# Side-chain changes in a minibinder against a Lactococcus PTS EIIB protein

The target was a PTS EIIB type-3 domain-containing protein from Lactococcus.

Target sequence: MGLFGKKKQTVPESAPIIAEEVTEKVAVNPINSAGKALVIKIFCAGGFSTSLWALKTEEALHQQGISGTVSAYPVAEIETEGANADAILIGPQTRYVEADAKKAYPDKIIEVVPFTIFGRVDGEANIKYLKEIGVI

Starting minibinder sequence: SDKEFDDLMNEIMEAKTRKKFKKVAKSILKFIKKAKEKLFYLNIFLLSIREDPKAVNYLDVLKDFVEELKKDEVLSSRYDFAKRVVKKIKKNQ

Folding the sequences together gives this model.
């Protein structure tokens, strides 16, 4: 979790997300667009630590042989970005949005990530967590 | 354990009274003082409470929490940072 170290104080988590835009363009034109892949999205305040969490979880997912993406978004984008997600994860610092997310997407898996799961950024633990909540 | 800490964090984030907030804050401090990974858990607590809108209502509890950090050989390394967290919460008032 980006709660380690002092670089959180300098957080211009100005990364609206080059990966977000690229992912959208890749999804439009991929050779494997017919493939069945999990779409997992984590929503929080943003910043480098959330993007790292998403990256490490996606790497671990692929190491398990599971096709899918894990992408990070600001909580404000839940209503637009959540529509195509198979699972909507909510960062623990923004847990206050859980009720609205469940109202908007009553049939989706929606979970607030535990503080230590979010904080450790441990790929194996993250996969175990995803199995526990039924995403995989 | 991480589960025990996560449960305590959920309790304090959901606390609706000063009495409950103070009780859980003391439990969190006790947990951190006994943990091997003291700084890991302390950082999670401090950064999470900094973003909690209701934290401004419990500044006295948080100031007491911060002063206890000086009494622990390891946690004292975060005393100045923890004081800045409390000042930021107060400034948001």
């Amino acid at each position: 979790m980006g709660l380690f170290g002092k670089k959180k104080q300098t957080v211009p988590e100005s990364a609206p997300i080059i990966a977000e835009e690229v992912t959208e363009k890749v999804a439009v034109n991929p050779i494997n667009s017919a493939g069945k892949a999990l779409v997992i999205k984590i929503f929080c305040a943003g910043g480098f630590s959330t993007s790292l969490w998403a990256l490490k979880t996606e790497e671990a997912l692929h190491q398990q042989g599971i096709s899918g993406t894990v992408s990070a978004y600001p909580v404000a984008e839940i209503e637009t970005e959540g529509a195509n997600a198979d699972a909507i994860l909510i960062g623990p610092q923004t847990r206050y949005v859980e009720a609205d997310a469940k109202k908007a997407y009553p049939d989706k898996i929606i979970e607030v990530v535990p503080f230590t799961i979010f904080g450790r950024v441990d790929g194996e633990a993250n996969i175990k967590y995803l199995k526990e909540i039924g995403v995989i | 354990s991480d589960k025990e800490f996560d449960d305590l964090m959920n309790e304090i984030m959901e606390a609706k009274t000063r009495k409950k907030f103070k009780k859980v804050a003391k439990s969190i401090l006790k947990f951190i003082k006994k943990a091997k990974e003291k700084l890991f858990y302390l950082n999670i607590f401090l950064l999470s409470i900094r973003e909690d809108p209701k934290a401004v209502n419990y500044l006295d509890v948080l100031k007491d929490f911060v002063e206890e950090l000086k009494k622990d050989e390891v946690l004292s390394s975060r005393y100045d940072f923890a004081k800045r967290v409390v000042k930021k919460i107060k400034k948001n008032q």

All structures and binding outcomes described here were computed rather than measured.

## Helices 1 and 3 and the outer surface

Round 1 combined Phe5Leu, Glu37Ser and Phe40Ile. The variant was expected to bind more weakly than its parent, the starting design. Glu37, in a binder loop, had formed a salt bridge with target Arg120, and Phe40, on helix 3, had rested against target Thr116, Gly119 and Arg120. Their smaller replacements only grazed the arginine. Binder Leu5 and Ile44 gained packing with target Thr116 and Gly119, respectively, but this apparently did not offset the losses around Arg120. The parent was retained.

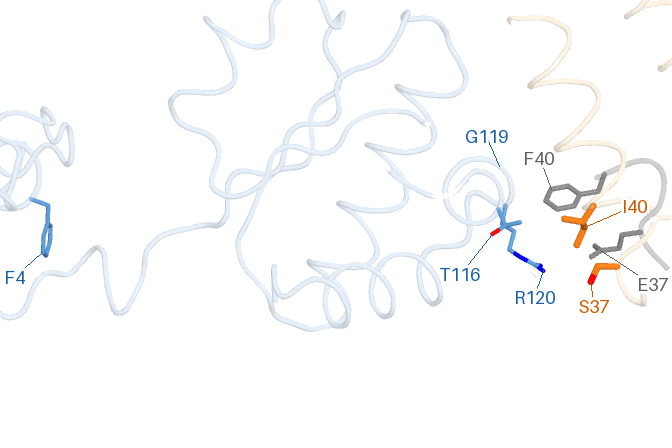
Phe40Ile and Glu37Ser near target Thr116, Gly119 and Arg120, with old side chains in gray, new ones in orange and target residues in blue. In every panel, a dashed line is a polar contact in that particular model; the description keeps to bonds found in a majority of the models.

Round 2 examined Met13Phe, which enhanced predicted binding. Both side chains reached from helix 1 to target Phe115, and binder Ser48 now also packed against target Gln93. A rigid aromatic ring may have fitted the target's phenylalanine better than flexible methionine did. This variant became the parent.

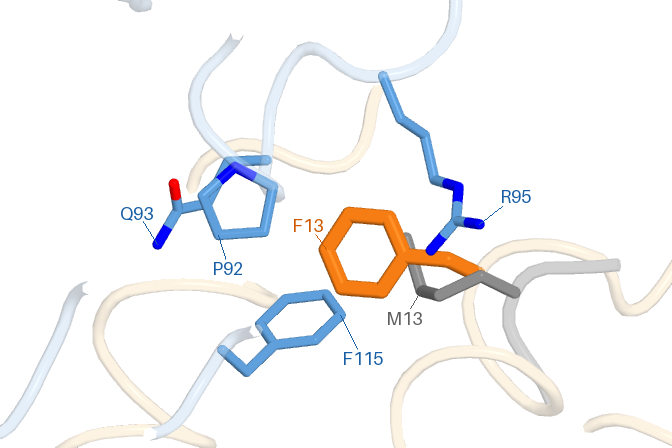
Met13Phe beside target Pro92, Gln93, Arg95 and Phe115.

In round 3 of the screen, Glu4Ile, Arg78Asn and Asn92Leu were together predicted to strengthen binding. Position 4 on helix 1 and positions 78 and 92 on helix 5 made no persistent contact with the target before or after. Binder Phe5 did settle against target Thr116, suggesting an indirect effect, but the contacts could not assign the gain to any one change. All three were carried into the new parent.

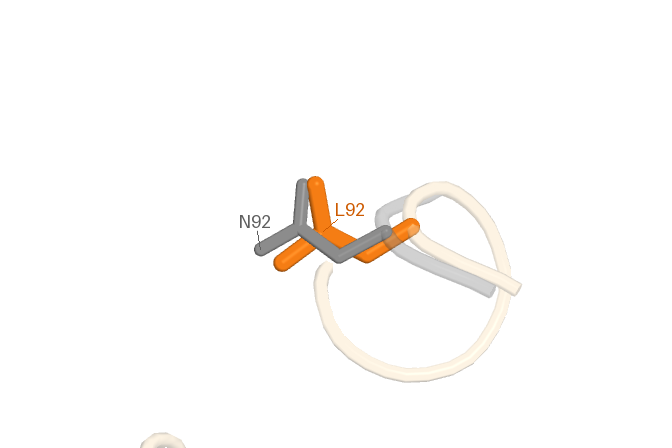
Asn92Leu, with no target residue near enough to be drawn.

Round 4 flagged Asp6Glu, Asn10Ile and Ala35Ser, in combination, as giving much looser predicted binding than the parent. On helix 1, Asp6 had hydrogen-bonded to the backbone of target Phe115 and Thr116 and to the Thr116 side chain. The longer glutamate kept the backbone bonds but lost the side-chain bond, and its packing moved to target Pro114 and Phe115. Binder Ile10 touched target Arg95 but could not reproduce the asparagine's hydrogen bond to it, while loop position 35 stayed out of contact. The lost polar interactions were a plausible cause, although neither was isolated. The changes were dropped.

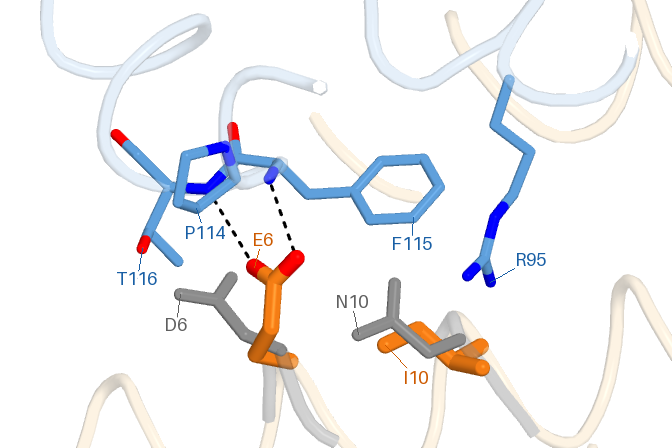
Asp6Glu and Asn10Ile with target Arg95, Pro114, Phe115 and Thr116.

In round 5, the binder carrying Lys20Glu showed essentially no change in predicted affinity relative to the parent. Neither residue at this helix 2 position engaged the target, which probably explained why a charge reversal was tolerated. The parent was kept.

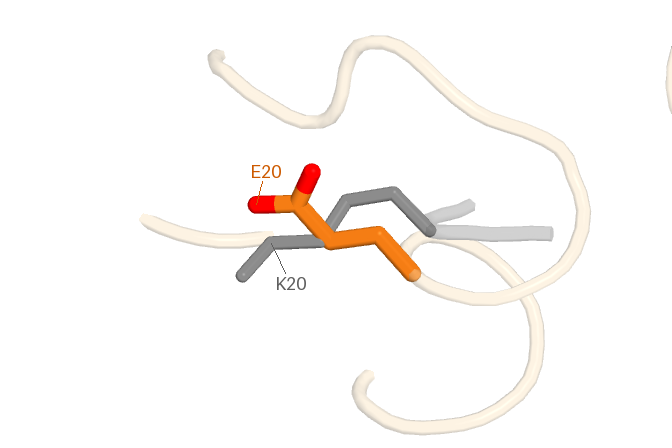
Lys20Glu, with no target residue within drawing range.

## Around target Phe115 and the flanking arginines

Round 6 introduced Phe5Lys, Ile44Leu and Ser48Arg, and the computed outcome was a strongly destabilized complex. In the parent, Phe5 lay against target Thr116, Ile44 covered target Phe115 and Thr116, and Ser48 hydrogen-bonded to target Gln93 beside Phe115. The variant could not be placed reliably on the target, so its contacts were unknown. Long, positively charged side chains may have been hard to accommodate at these packed sites. None of the changes was kept.

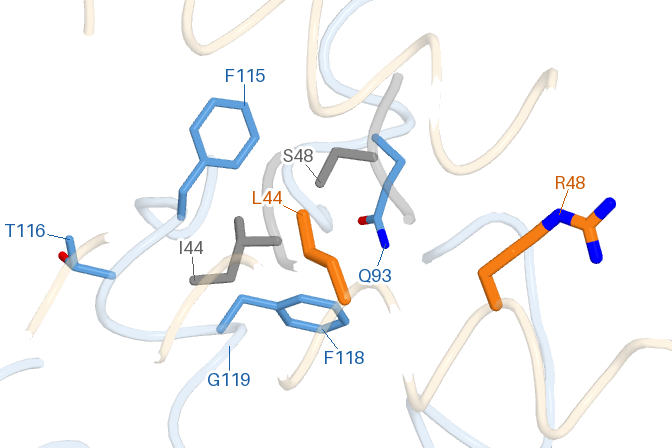
Ile44Leu and Ser48Arg with target Gln93, Phe115, Thr116, Phe118 and Gly119.

The Asp2Gln variant of round 7 was expected to bind far more weakly than the parent. Near the start of helix 1, Asp2 had packed against target Thr116 and formed a salt bridge with target Arg120. Glutamine preserved the packing but offered the arginine only a hydrogen bond. Binder Phe40 also shifted from target Gly119 to Thr116, and binder Phe13 left target Arg95. The negative charge therefore seemed to matter, and Asp2 was retained.

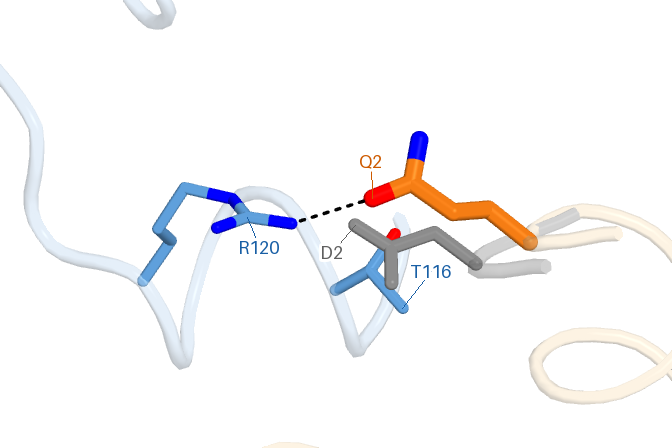
Asp2Gln beside target Thr116 and Arg120.

Round 8 examined Glu14Asp, Lys33Leu and Lys90Glu, which left predicted binding about the same. The shorter acid at position 14 on helix 1 still formed the salt bridge with target Arg95, and the other positions, on helices 2 and 5, lay outside the interface. Binder Phe13 again lost its contact with Arg95, suggesting that this loss alone need not be costly. The parent stayed in place.

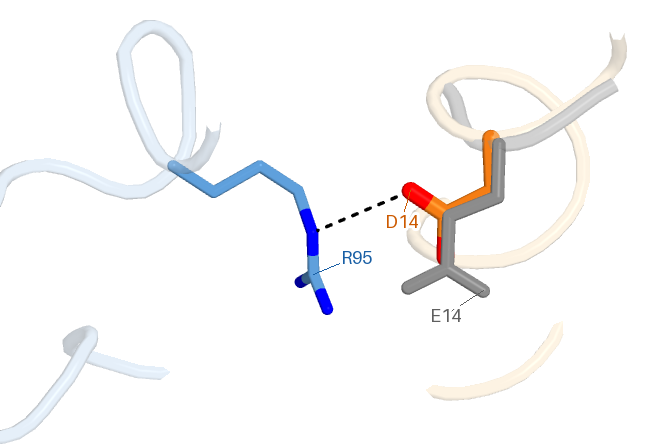
Glu14Asp beside target Arg95.

In round 9, Phe40Trp was predicted to weaken binding greatly. The parent's phenylalanine lay over target Gly119 and Arg120, whereas tryptophan contacted Thr116 and Arg120. Glycine leaves a shallow patch on a helix where a flat ring can approach closely, and the larger indole may not have fitted there. The change was discarded.

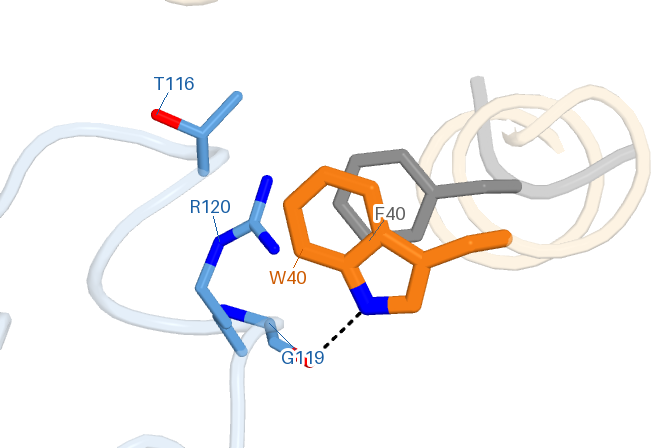
Phe40Trp with target Thr116, Gly119 and Arg120.

Round 10 flagged Met9Ile as likely, by prediction, to bind much more loosely than the parent. Isoleucine still reached target Phe115 from helix 1, but binder Phe13 and Ser48 lost their packing with target Gln93, and binder Glu14 lost its salt bridge with target Arg95. The shorter, β-branched side chain may have altered how the helix sat, disturbing contacts beyond its own. Met9 was kept.

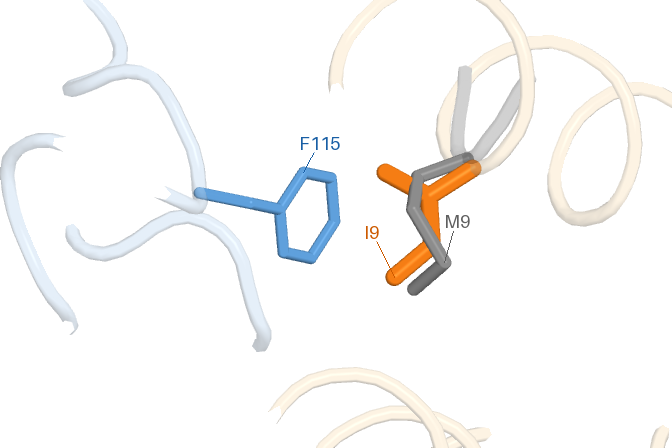
Met9Ile beside target Phe115, with the old binder superimposed on the new pose.

Compared with the parent, the round 11 binder carrying Ala35Ser, Ile44Val and Lys63Arg showed no clear change in computed affinity. Valine on helix 3 kept the contact with target Phe115 but gave up target Thr116, which binder Phe40 now touched, perhaps in compensation. Positions 35 and 63 remained clear of the target. The tolerance of Ala35Ser here also pointed to the helix 1 changes as the likelier cause in round 4. The parent was unchanged.

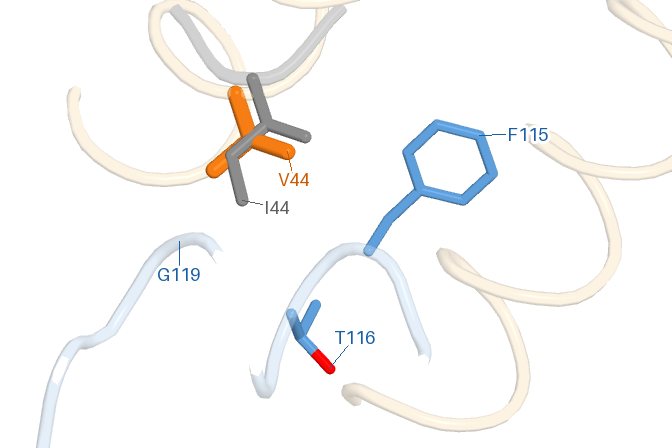
Ile44Val with target Phe115, Thr116 and Gly119.

Round 12 brought together Phe5Tyr, Phe13Tyr and Tyr41Lys, with a predicted outcome of severe destabilization. In the parent, Phe5 met target Thr116, Phe13 nestled among target Gln93, Arg95 and Phe115, and Tyr41 only brushed the target. No dependable binding arrangement emerged for the variant. The added hydroxyls may have lacked room or partners, and lysine may have been repelled by target Arg120, but these effects could not be separated. The variant was set aside.

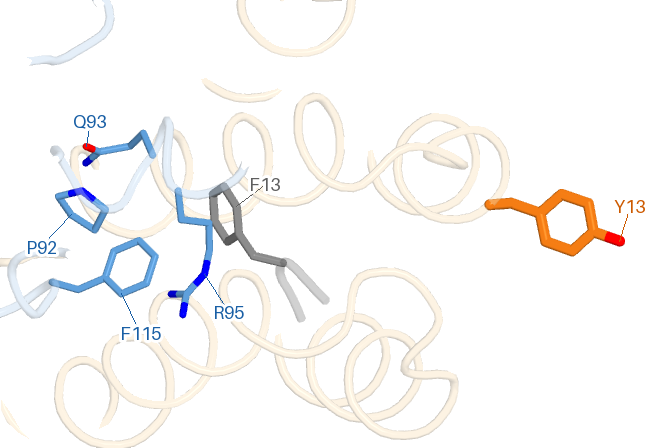
Phe13Tyr with target Pro92, Gln93, Arg95 and Phe115, the variant superimposed on the parent's pose.

With Met9Tyr, Phe13His and Glu37Asp, the round 13 variant was expected to bind far more weakly than the parent. Binder Met9 and Phe13 had both contacted target Phe115, and Glu37 had paired with target Arg120. The variant's position on the target was too uncertain to yield contacts. More polar rings may have suited Phe115 poorly, and the shorter acid may have fallen short of Arg120. None was carried forward.

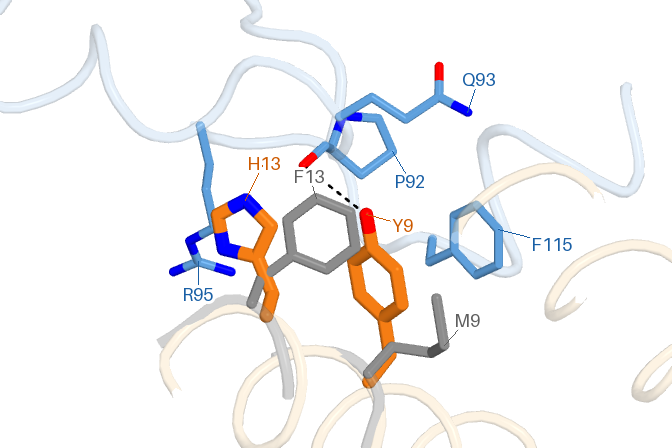
Phe13His and Met9Tyr with target Pro92, Gln93, Arg95 and Phe115.

## The Thr116 helix and Gln93 loop of the target

Round 14 examined Asp6Ile, which sharply diminished predicted binding. Isoleucine could supply none of the aspartate's side-chain hydrogen bonds to target Phe115 and Thr116, and the modelling found no reliable bound position. Carboxylates are well suited to the exposed backbone amides at the start of a helix, so Asp6 probably served as an anchor. It was retained.

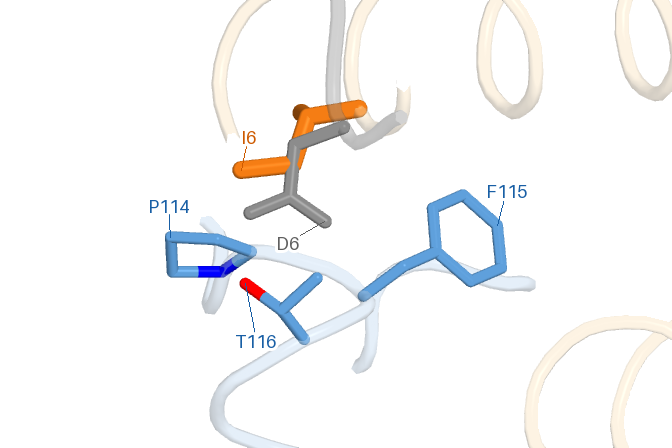
Asp6Ile beside target Pro114, Phe115 and Thr116.

In round 15 of the screen, Ser48His was predicted to weaken binding substantially. Histidine on helix 3 packed against target Pro92 as well as Gln93 and Phe115, but the serine's hydrogen bond to Gln93 disappeared, as did binder Phe13's contact with that residue. A small hydrogen-bonding group apparently suited this site better than a ring with wider reach. The parent was kept.

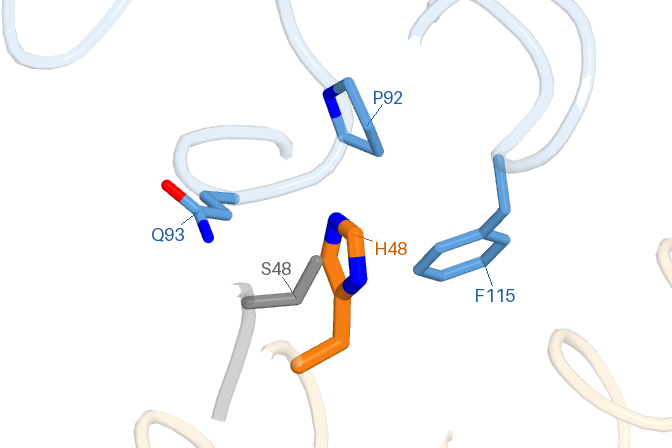
Ser48His with target Pro92, Gln93 and Phe115.

Round 16 flagged Asp2Glu as probably looser than the parent in modelled binding. Glutamate kept the salt bridge with target Arg120 and even added a hydrogen bond to target Thr116. As with glutamine, however, binder Phe40 left target Gly119 and binder Phe13 left target Arg95. Extra length may have disturbed the fit in both variants, with the retained charge limiting the penalty here. The change was not adopted.

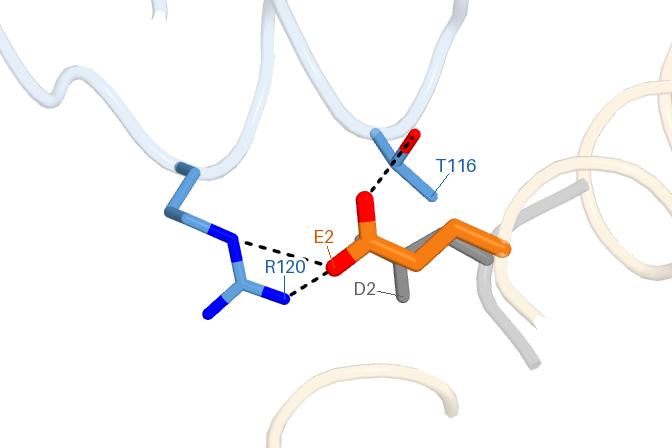
Asp2Glu beside target Thr116 and Arg120.

Relative to the parent, the round 17 binder carrying Phe5Trp showed a large loss of predicted affinity. Both rings rested against target Thr116, so the contacts did not explain the result, although the indole's bulk was a possible cause. Phe5 remained.

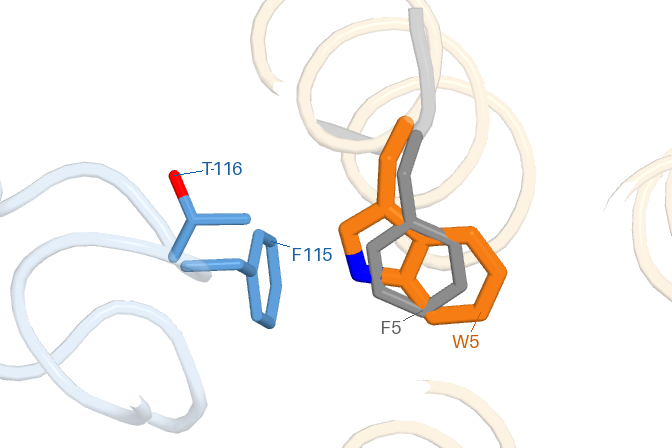
Phe5Trp with target Phe115 and Thr116, the old binder superimposed on the new pose.

Round 18 combined Asp2Ala, Asn10Gln and Phe40Met, and the predicted outcome was a much less stable complex. Binder Ala2 could not pair with target Arg120, Gln10 touched target Arg95 without the earlier hydrogen bond, and Met40 reached Arg120 but not target Gly119. The salt bridges from binder Glu14 and Glu37 were also lost. Disruption at both arginines plausibly accounted for the result, and the changes were dropped.

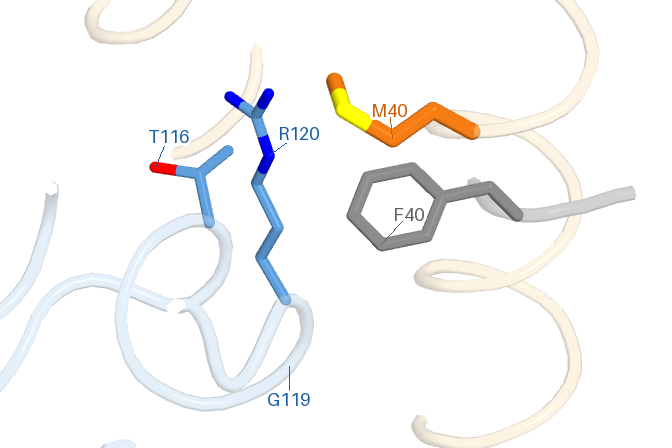
Phe40Met with target Thr116, Gly119 and Arg120.

## The interface as a whole

The best design was the one from round 3, carrying Glu4Ile, Met13Phe, Arg78Asn and Asn92Leu. It was predicted to bind far better than the starting design, and its interface was modelled with confidence.

Final sequence: SDKIFDDLMNEIFEAKTRKKFKKVAKSILKFIKKAKEKLFYLNIFLLSIREDPKAVNYLDVLKDFVEELKKDEVLSSNYDFAKRVVKKIKKLQ

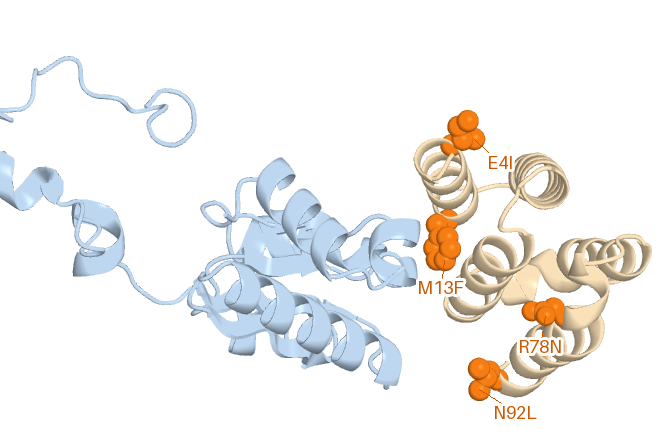
The final complex, with the target in pale blue, the binder in pale orange and side chains that differ from the start as orange spheres.

The predictions favored hydrophobic packing around target Phe115, supplied by binder Met9, Phe13 and a β-branched residue at position 44, together with Phe5 against target Thr116 and Phe40 over target Gly119. They also favored closely fitted polar groups on the binder: Asp6 at the start of the target helix, Asp2 and Glu37 at target Arg120, Asn10 and an acid at position 14 at target Arg95, and the small Ser48 at target Gln93. The evidence for positions 10, 14, 37 and 44 came only from combined changes.

The predictions disfavored tryptophan at binder position 5 or 40, isoleucine at 6 or 9, a bulky residue at 48, and a longer or uncharged side chain at 2. Overall, they favored side chains matched to their sites in length, shape and charge over those that merely reached more of the target.